The starting design is an antibody Fv, with a heavy chain (HC) and a light chain (LC), set against a DUF3227 domain-containing protein from a Candidatus Bathyarchaeota archaeon. The HC lies along a target loop, while the LC rests on neighbouring helices and the target's tail. All structures and outcomes here are computed from models of the interface, not measured.

Target sequence: MTETEELFNNILIEAIDEGLLILSESGREVVYFHLHNFYGLKKEDIPKNLVTFLNCIRKIFGSGAFVIEKSIIRTLYKKIGLEFSEKEEYDFIKCLDALKEHFRKGL

Starting design: VH: QVQLVQSGAEVKKPGSSVKVSCKASGYTFTDGSINWVRQAPGQGLEWMGRVKPKNGETDYAEKFKKRVTITADKSTSTAYMELSSLRSEDTAVYYCARPPGNAVYLAYWGQGTLVTVSS VL: EIVLTQSPDFQSVTPKEKVTITCSANSAIYFVYWYQQKPDQSPKLWVHGLGRLESGVPSRFSGSGSGTDFTLTINSLEAEDAATYYCHHANDIPQTFGGGTKVEIK

Co-folded model of the target and the binder:
């Protein structure tokens, strides 16, 4: 893993932290507890297991997961220096893959 | 090649308005934003705001929000910055600048437009 | 609002000597961008947020830093490097620039 990839993953973890705060601090911690205990996924490993994370969120929140997903994407765009559009639909996995590639190219 | 060509220098009286144009060429005009940055004589760079030509969304620095209007005309690939209620401290070179795509760094700059506000 | 404080405001440096310019943010950010401006010219993008040099920028330039402290370095000053350098962030609205650092040849 390059230093650039490590930096992106750290930024992504921060964006997930902030994006989950729409659930309150307690709600966020319950999500992390659930990920760990039911999916075997630690917070620091989420960037390498995004599909598992997404599946967990969608299972817990159903259609409400969309709000969380968009909040994370919005936060990540801001942190890596890209303009976010509230009018666009975002596919969580495709979006994060594209952002990782953009970041690797040096922004 | 990307070019941003601005309208010419202007001399204005206090209390009036100025509208500076920025004609873009060499890229898809709806890709990314057009930003406005000014520089008073002997001073640093000050970001004023931006417009996204694709949908007309704007962001303004709070300092200018009540006096600035930034627009884009897709049919002419031209952005505009209008500053009203001019004061002598608004004397500056006004630049338009843009990032490539939807990035935020300002890779392309216009030549600048000197606006002088004096009585 | 994020304030970028550049230091020093001015430095006069002997040719071939190292130049160090600092840019300090009043809250943590991931990147600053660096611009070079010569008298009567528009600013030019010079160094990207992860230290990537803009096309045509000599390898004697480098950018580094994270959090609140960022540095632009010229490891051996050349005559054509005399200019004013600005750091810039776009982490939040408003975007802001540092106050500039004027570099002259001694």
């Amino acid at each position: 893993m390059t230093e650039t990839e490590e930096l992106f993953n750290n930024i992504l973890i921060e964006a997930i932290d902030e994006g989950l705060l729409i659930l309150s601090e307690s709600g966020r911690e319950v999500v992390y507890f659930h990920l760990h205990n039911f999916y075997g996924l630690k917070k620091e490993d989420i960037p390498k297991n995004l599909v598992t994370f997404l599946n967990c969120i969608r299972k817990i929140f159903g259609s409400g997961a969309f709000v969380i997903e968009k909040s994370i994407i919005r936060t990540l765009y801001k942190k890596i220096g890209l303009e976010f559009s509230e009018k666009e639909e975002y596919d969580f996995i495709k979006c994060l893959d594209a952002l990782k590639e953009h970041f690797r190219k040096g922004l | 090649q990307v070019q941003l060509v601005q309208s010419g220098a202007e001399v204005k009286k206090p209390g009036s308005s100025v509208k500076v144009s920025c004609k873009a060429s060499g890229y898809t005009f709806t890709d990314g934003s057009i930003n406005w940055v000014r520089q008073a004589p002997g001073q640093g760079l000050e970001w004023m705001g931006r417009v996204k030509p694709k949908n007309g969304e704007t962001d303004y620095a709070e300092k200018f929000k009540k006096r600035v209007t930034i627009t884009a005309d897709k049919s002419t690939s031209t952005a505009y910055m209008e500053l009203s209620s001019l004061r002598s401290e608004d004397t500056a070179v006004y630049y338009c600048a843009r990032p490539p795509g939807n990035a935020v760094y300002l890779a392309y700059w216009g030549q600048g437009t000197l606006v002088t506000v004096s009585s | 609002e994020i304030v970028l404080t550049q230091s020093p405001d001015f430095q006069s440096v002997t040719p071939k000597e190292k130049v160090t310019i600092t840019c300090s943010a009043n809250s943590a950010i991931y990147f600053v961008y660096w611009y070079q401006q010569k008298p009567d010219q528009s600013p030019k993008l010079w160094v990207h947020g992860l230290g990537r040099l803009e096309s045509g920028v000599p390898s004697r330039f480098s950018g580094s830093g994270s959090g609140t402290d960022f540095t632009l370095t010229i490891n051996s000053l050349e005559a054509e490097d005399a200019a004013t350098y600005y750091c810039h962030h776009a982490n939040d609205i408003p975007q802001t620039f540092g106050g500039g650092t004027k570099v002259e040849i001694k």

Numbering is sequential along each chain, and binder residues are marked HC or LC. Along the target loop, HC Ser33, Arg50, Lys52 and Asn102 surround Glu83, HC Val104 covers Gly81 through Glu83, and HC Lys54 pairs with Glu88. LC Tyr30 meets target Ile11, Glu14 and Lys79, and LC Asp92 pairs with target Lys78. HC Tyr105 and LC Phe31, Leu50 and Arg52 gather around the target's terminal Leu107. Each trial is compared with the parent sequence, the best design up to that point.

Trial 1. Could you tell me whether HC Arg50Gln improves affinity for the target?

Prediction: No, affinity drops sharply. In the parent sequence, this CDR-H2 arginine lies against target Glu83 and forms a salt bridge with it. The variant cannot be placed reliably on the target, so its contacts are unknown. Glutamine is shorter and uncharged, which suggests that the charge pair is an important anchor. HC Arg50 stays.

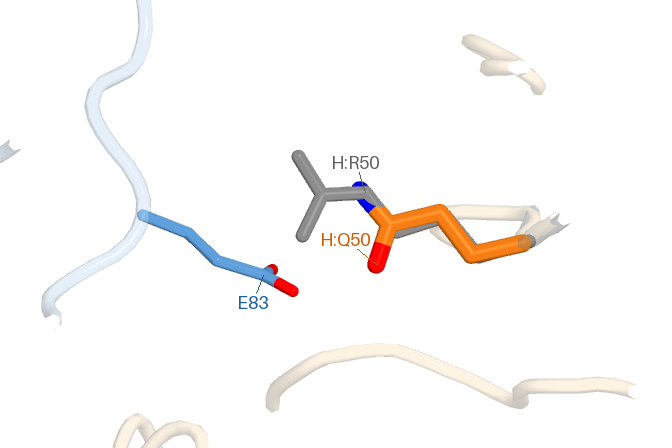
HC Arg50Gln is laid onto the earlier pose beside target Glu83, with the old side chain gray, the new one orange and target residues blue. Only one of the repeated predictions is pictured each time, with dashes for its possible hydrogen bonds; a bond that most other predictions lack is treated as absent in the text.

Trial 2. Give a verdict on HC Val104Thr: tighter, looser, or the same binding?

Prediction: Tighter. The CDR-H3 valine packs against target Gly81, Leu82 and Glu83, with a main-chain hydrogen bond to Gly81. Threonine preserves all this, and its hydroxyl also bonds to the Gly81 backbone. Keeping the branched shape while adding a polar contact probably explains the gain. Elsewhere, HC Asn102 engages target Glu83 more closely and LC Tyr30 trades target Glu14 for Glu18, though some packing by HC Arg50 and LC Phe31 is lost. The change enters the parent sequence.

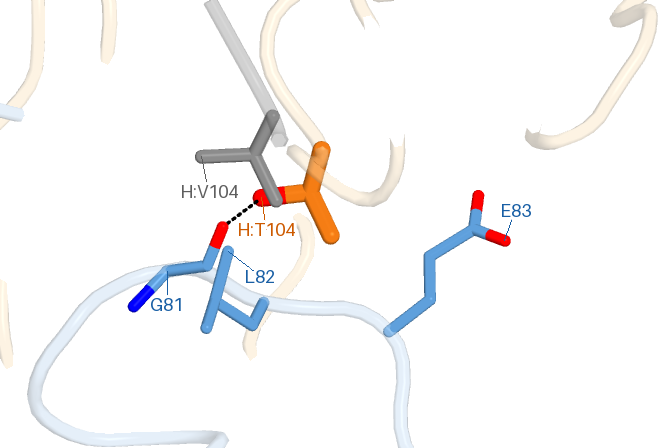
HC Val104Thr is shown with target Gly81, Leu82 and Glu83.

Trial 3. What is the binding outcome of combining HC Asn55Trp, HC Pro100Ala and LC Leu50Arg?

Prediction: An improvement. HC Asn55 in CDR-H2 only grazes target Ser85, whereas tryptophan reaches far enough to pack on Lys87 and hydrogen-bond to Glu88. In CDR-L2, LC Leu50 now only brushes target Phe103 and Leu107, and arginine settles against Phe103. HC position 100 in CDR-H3 has no lasting contact either way. HC Ser33 also gains a backbone bond to target Glu83, and HC Glu57 packs on target Ser85. Fuller coverage may help, but no single change can take the credit. All three are carried forward.

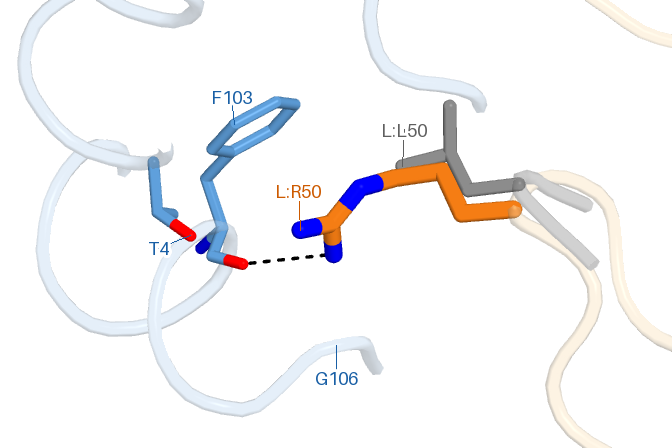
LC Leu50Arg is shown with target Thr4, Phe103 and Gly106, the old binder laid onto the new pose.

Trial 4. Is a variant with HC Ser33Val, HC Thr104Ser and LC Asn91Tyr worth synthesizing for tighter binding?

Prediction: No, it probably binds far worse. Valine at HC 33 in CDR-H1 replaces hydrogen bonds to target Glu83 with nonpolar contact, a poor match for a carboxylate. Serine at HC 104 keeps its bonds to target Gly81 and adds one to Glu83, but stops packing on Leu82 and Glu83. LC 91 in CDR-L3 goes from skimming target Lys78 to packing on Lys79. The losses around the loop are plausible causes, although the changes are not separated. None is kept.

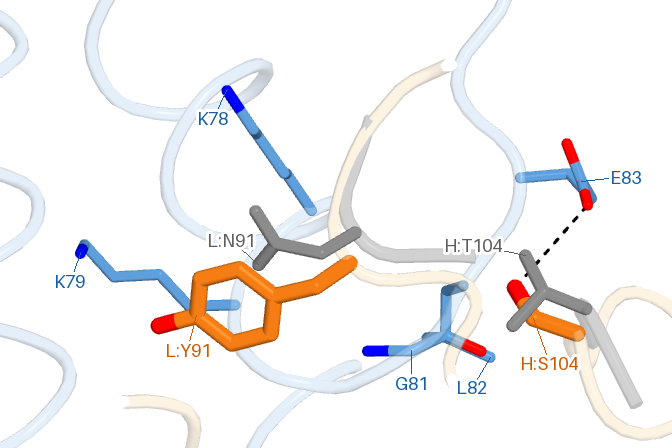
HC Thr104Ser and LC Asn91Tyr are shown with target Lys78, Lys79, Gly81, Leu82 and Glu83.

Trial 5. Do HC Thr104Tyr and LC Tyr30Trp together do anything to binding?

Prediction: Yes, they weaken it greatly. HC Thr104 fits closely against the target loop, while LC Tyr30 in CDR-L1 packs on target Ile11 and Lys79 and is again bonded to Glu14. With both enlarged, no trustworthy binding arrangement emerges. A ring may be too bulky for threonine's place, but the tryptophan could also be responsible. Both changes are dropped.

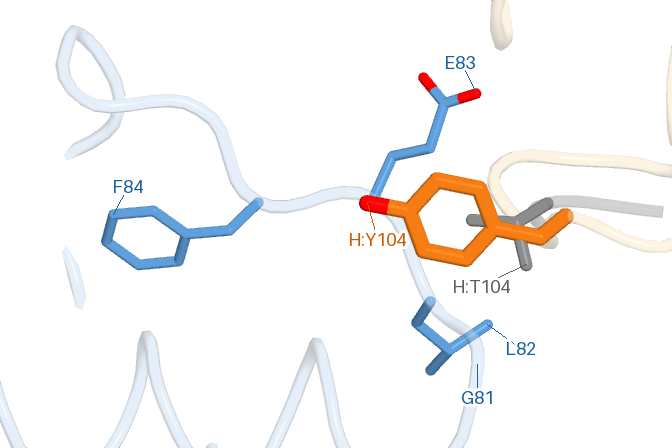
HC Thr104Tyr is shown with target Gly81, Leu82, Glu83 and Phe84.

Trial 6. Could you tell me whether HC Ser33Asn with HC Pro99Ile improves affinity?

Prediction: No, affinity drops. Asparagine keeps a side-chain hydrogen bond to target Glu83 but loses the backbone bond that serine makes. HC 99 in CDR-H3 remains at the fringe of Glu83. HC Glu57 lets go of target Ser85, and LC Arg50 leaves target Phe103 for the Lys79 backbone. Either the larger residue at HC 33 or the loss of proline's rigidity could disturb the fit. The parent sequence stands.

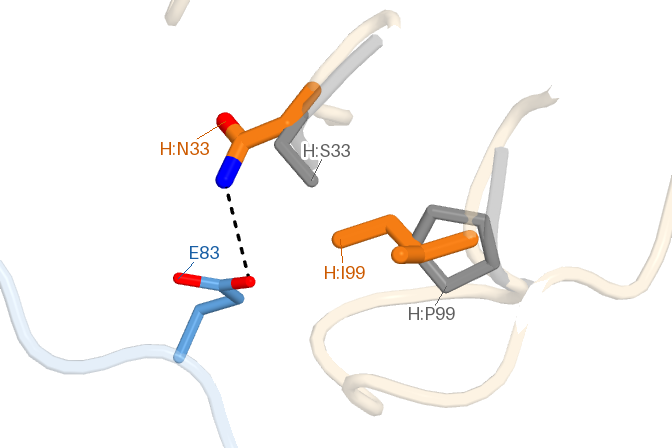
HC Ser33Asn and HC Pro99Ile are shown with target Glu83.

Trial 7. What is the verdict on LC Tyr33Ala: tighter, looser, or the same?

Prediction: About the same. This CDR-L1 tyrosine hardly reaches target Gly81, and alanine makes no lasting contact. LC Phe31 picks up packing on target Ile11 and Phe103. The tyrosine ring seems to contribute little that cannot be made up nearby. The change is not adopted.

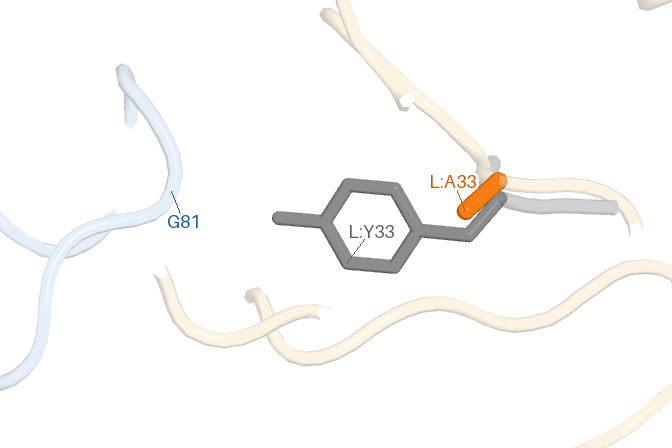
LC Tyr33Ala is shown with target Gly81.

Trial 8. What is the binding outcome of HC Lys54Asn?

Prediction: No meaningful shift. The CDR-H2 lysine's salt bridge with target Glu88 disappears, and asparagine offers no replacement. HC Ser33, Trp55 and Glu57 also shed some contact with the loop, while LC Arg50 bonds to the target Lys79 backbone. The salt bridge appears dispensable, perhaps because water competes for charges at the interface's edge. The parent sequence keeps lysine.

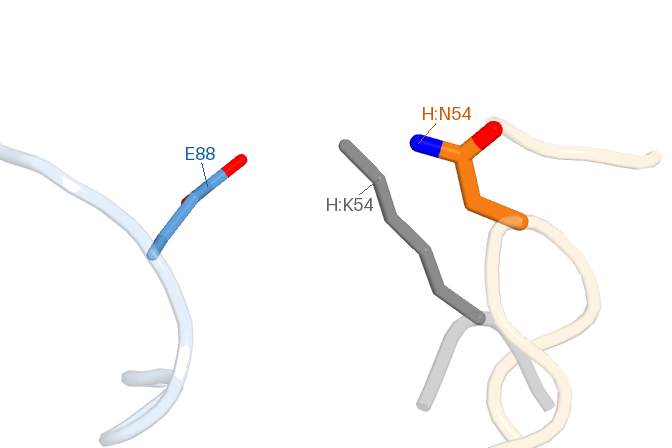
HC Lys54Asn is shown with target Glu88.

Trial 9. Is LC Arg52Phe worth synthesizing if the goal is tighter binding?

Prediction: Probably not; binding looks unchanged. The CDR-L2 arginine's hydrogen bond, now to the target Gly106 backbone, gives way to phenylalanine packing on Leu107. LC Arg50 and HC Trp55 gain contacts, while HC Glu57 stops packing on target Ser85. Neither kind of contact from LC 52 seems decisive, and arginine stays.

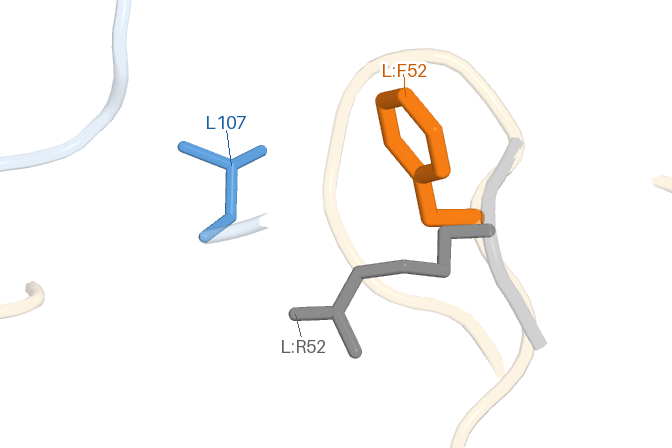
LC Arg52Phe is shown with target Leu107, the old binder laid onto the new pose.

Trial 10. Does HC Trp55Met do anything to binding at all?

Prediction: Not really, it is neutral. Methionine still packs on target Lys87, whose long carbon stem suits a nonpolar neighbour, but gives up the hydrogen bond to Glu88. HC Lys52 gains packing on target Glu83. The indole ring and its bond appear optional. Tryptophan remains in the parent sequence.

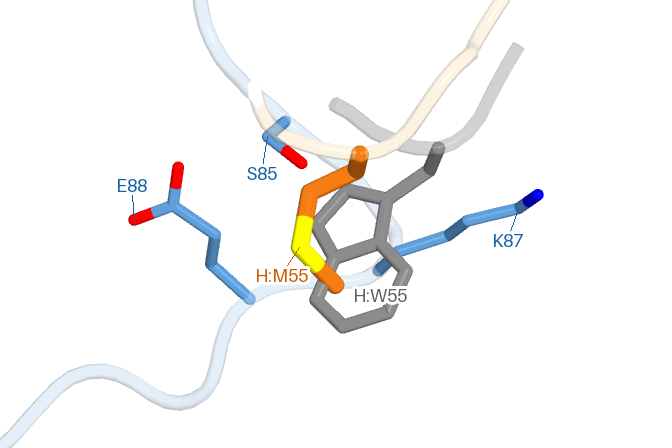
HC Trp55Met is shown with target Ser85, Lys87 and Glu88.

Trial 11. Could you tell me whether LC Tyr30Lys improves affinity?

Prediction: No, affinity is steady. Lysine turns the hydrogen bond with target Glu14 into a salt bridge and still packs on Lys79. However, it loses contact with target Ile11 and brings a positive charge close to that of Lys79. These effects may roughly cancel. The change is not kept.

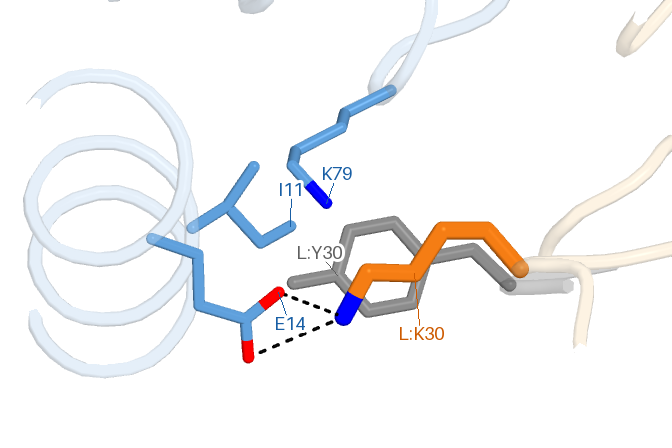
LC Tyr30Lys is shown with target Ile11, Glu14 and Lys79.

Trial 12. Give a verdict on HC Trp55Arg: tighter, looser, or the same?

Prediction: Much the same. Arginine forms a salt bridge with target Glu88 but abandons the packing on Lys87. HC Glu57 and LC Phe31 lose packing on target Ser85 and Ile80, respectively. Taken with the methionine result, this suggests that HC 55 accepts long side chains of quite different chemistry. The parent sequence is unchanged.

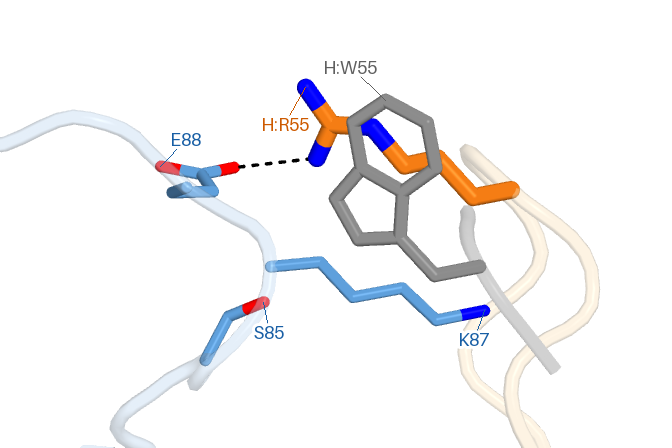
HC Trp55Arg is shown with target Ser85, Lys87 and Glu88.

Trial 13. What is the binding outcome of LC Arg52Thr?

Prediction: No meaningful shift. The shorter threonine loses the bond to the target Gly106 backbone and has no persistent partner. LC Asn91 gains a backbone bond to target Lys78, while HC Glu57 loses packing on target Ser85. Since arginine, phenylalanine and threonine fare alike, LC 52 probably carries little of the interface. Arginine is retained.

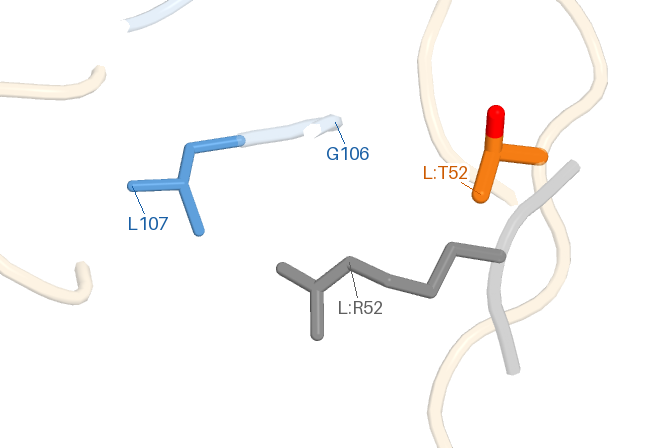
LC Arg52Thr is shown with target Gly106 and Leu107.

Trial 14. Is a variant with LC Tyr30His and LC Asn91Arg worth synthesizing for tighter binding?

Prediction: Yes, likely worth it. Histidine preserves tyrosine's packing on target Ile11 and Lys79 and its bond to Glu14. Where asparagine only skims target Lys78, arginine lies along both Lys78 and Lys79, despite the like charge near Lys79. At the target's tail, HC Tyr105 packs on Leu107, LC Arg50 packs on Gly106, and LC Arg52 bonds to the Lys105 backbone. The added contact may outweigh the repulsion, though neither change is tested alone. Both join the parent sequence.

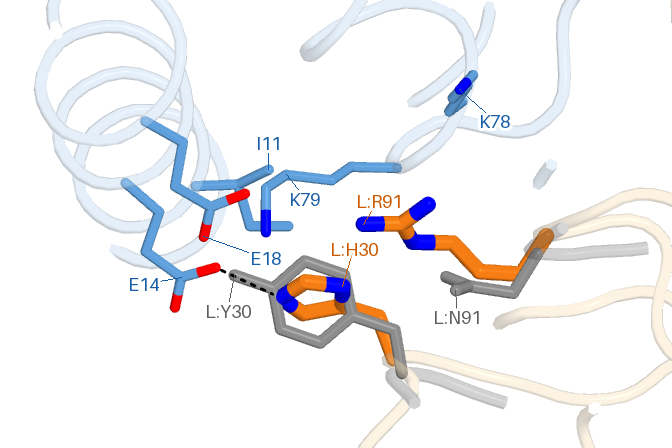
LC Tyr30His and LC Asn91Arg are shown with target Ile11, Glu14, Glu18, Lys78 and Lys79.

Trial 15. Does HC Gly32Phe do anything to binding at all?

Prediction: Yes, it weakens it. The CDR-H1 glycine sits just within reach of target Glu83, and the phenylalanine ring finds no steady partner. Neighbouring HC Ser33 loses its backbone bond to Glu83, and HC Tyr105 comes away from target Leu107. Glycine may permit a backbone shape that a bulky residue disturbs. It stays in place.

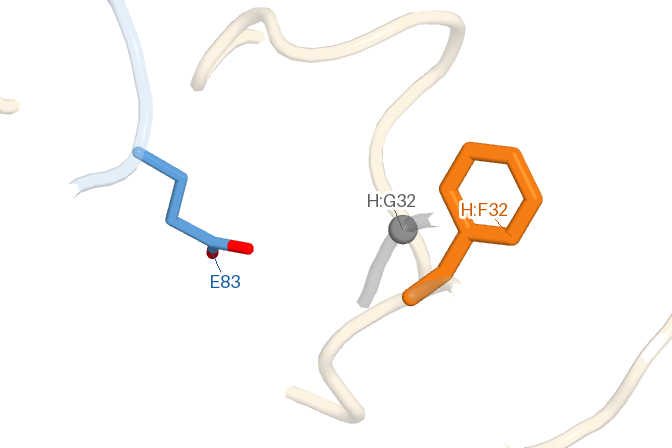
HC Gly32Phe is shown with target Glu83.

Trial 16. Could you tell me whether combining HC Lys54Ala, HC Glu57Asp and LC Gly49Ala improves affinity?

Prediction: No, affinity drops sharply. HC 54 loses its salt bridge to target Glu88. HC Glu57 in CDR-H2 bonds to target Ser85 and the Glu86 backbone and packs on Ser85 and Lys87, all of which the shorter aspartate gives up. LC 49 loses its faint touch on target Gly106 and Leu107, and LC Arg50 and Arg52 lose contacts with the tail, although LC Phe31 gains target Gly81. Because removing the lysine is tolerated in trial 8, the other changes are likelier causes, but this remains an inference. None is kept.

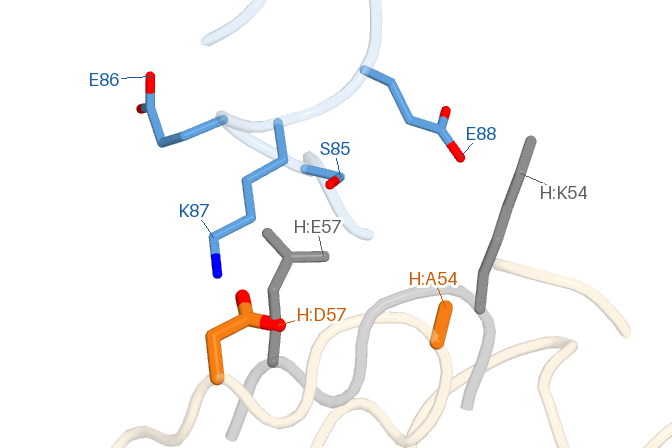
HC Glu57Asp and HC Lys54Ala are shown with target Ser85, Glu86, Lys87 and Glu88.

The best design overall comes from trial 14. It carries HC Asn55Trp, Pro100Ala and Val104Thr with LC Tyr30His, Leu50Arg and Asn91Arg. Its interface is modelled with confidence, and its predicted binding is far better than that of the starting design.

Final design: VH: QVQLVQSGAEVKKPGSSVKVSCKASGYTFTDGSINWVRQAPGQGLEWMGRVKPKWGETDYAEKFKKRVTITADKSTSTAYMELSSLRSEDTAVYYCARPAGNATYLAYWGQGTLVTVSS VL: EIVLTQSPDFQSVTPKEKVTITCSANSAIHFVYWYQQKPDQSPKLWVHGRGRLESGVPSRFSGSGSGTDFTLTINSLEAEDAATYYCHHARDIPQTFGGGTKVEIK

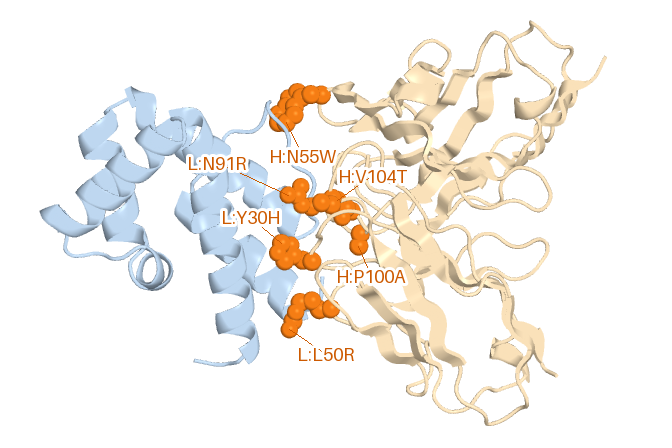
The whole final complex is shown with the target pale blue, the binder pale orange and the side chains that differ from the start as orange spheres.

The predictions favor a close, polar fit to the target loop from Gly81 to Lys87. Target Glu83 is best served by a positive charge at HC 50 and a small hydrogen-bonding residue at HC 33, with glycine beside it at HC 32. At HC 104, threonine supplies both branched packing and a hydroxyl for the target Gly81 backbone. Glutamate at HC 57 has the reach to engage target Ser85 through Lys87.

With less certainty, since the changes come in groups, the predictions favor histidine at LC 30 by target Ile11 and Glu14, arginine at LC 91 along target Lys78 and Lys79, and arginine at LC 50, which in the final model bonds to target Thr4 and lies across Phe103, Gly106 and Leu107. HC 54, HC 55, LC 33 and LC 52 tolerate the single changes tried, and new salt bridges from HC 55 or LC 30 bring no predicted gain. The clearest things to avoid are removing the charge at HC 50 and adding bulk at HC 32. Resizing HC 104, replacing HC Ser33 and shortening HC Glu57 also call for caution, as each appears only in combinations predicted to bind worse.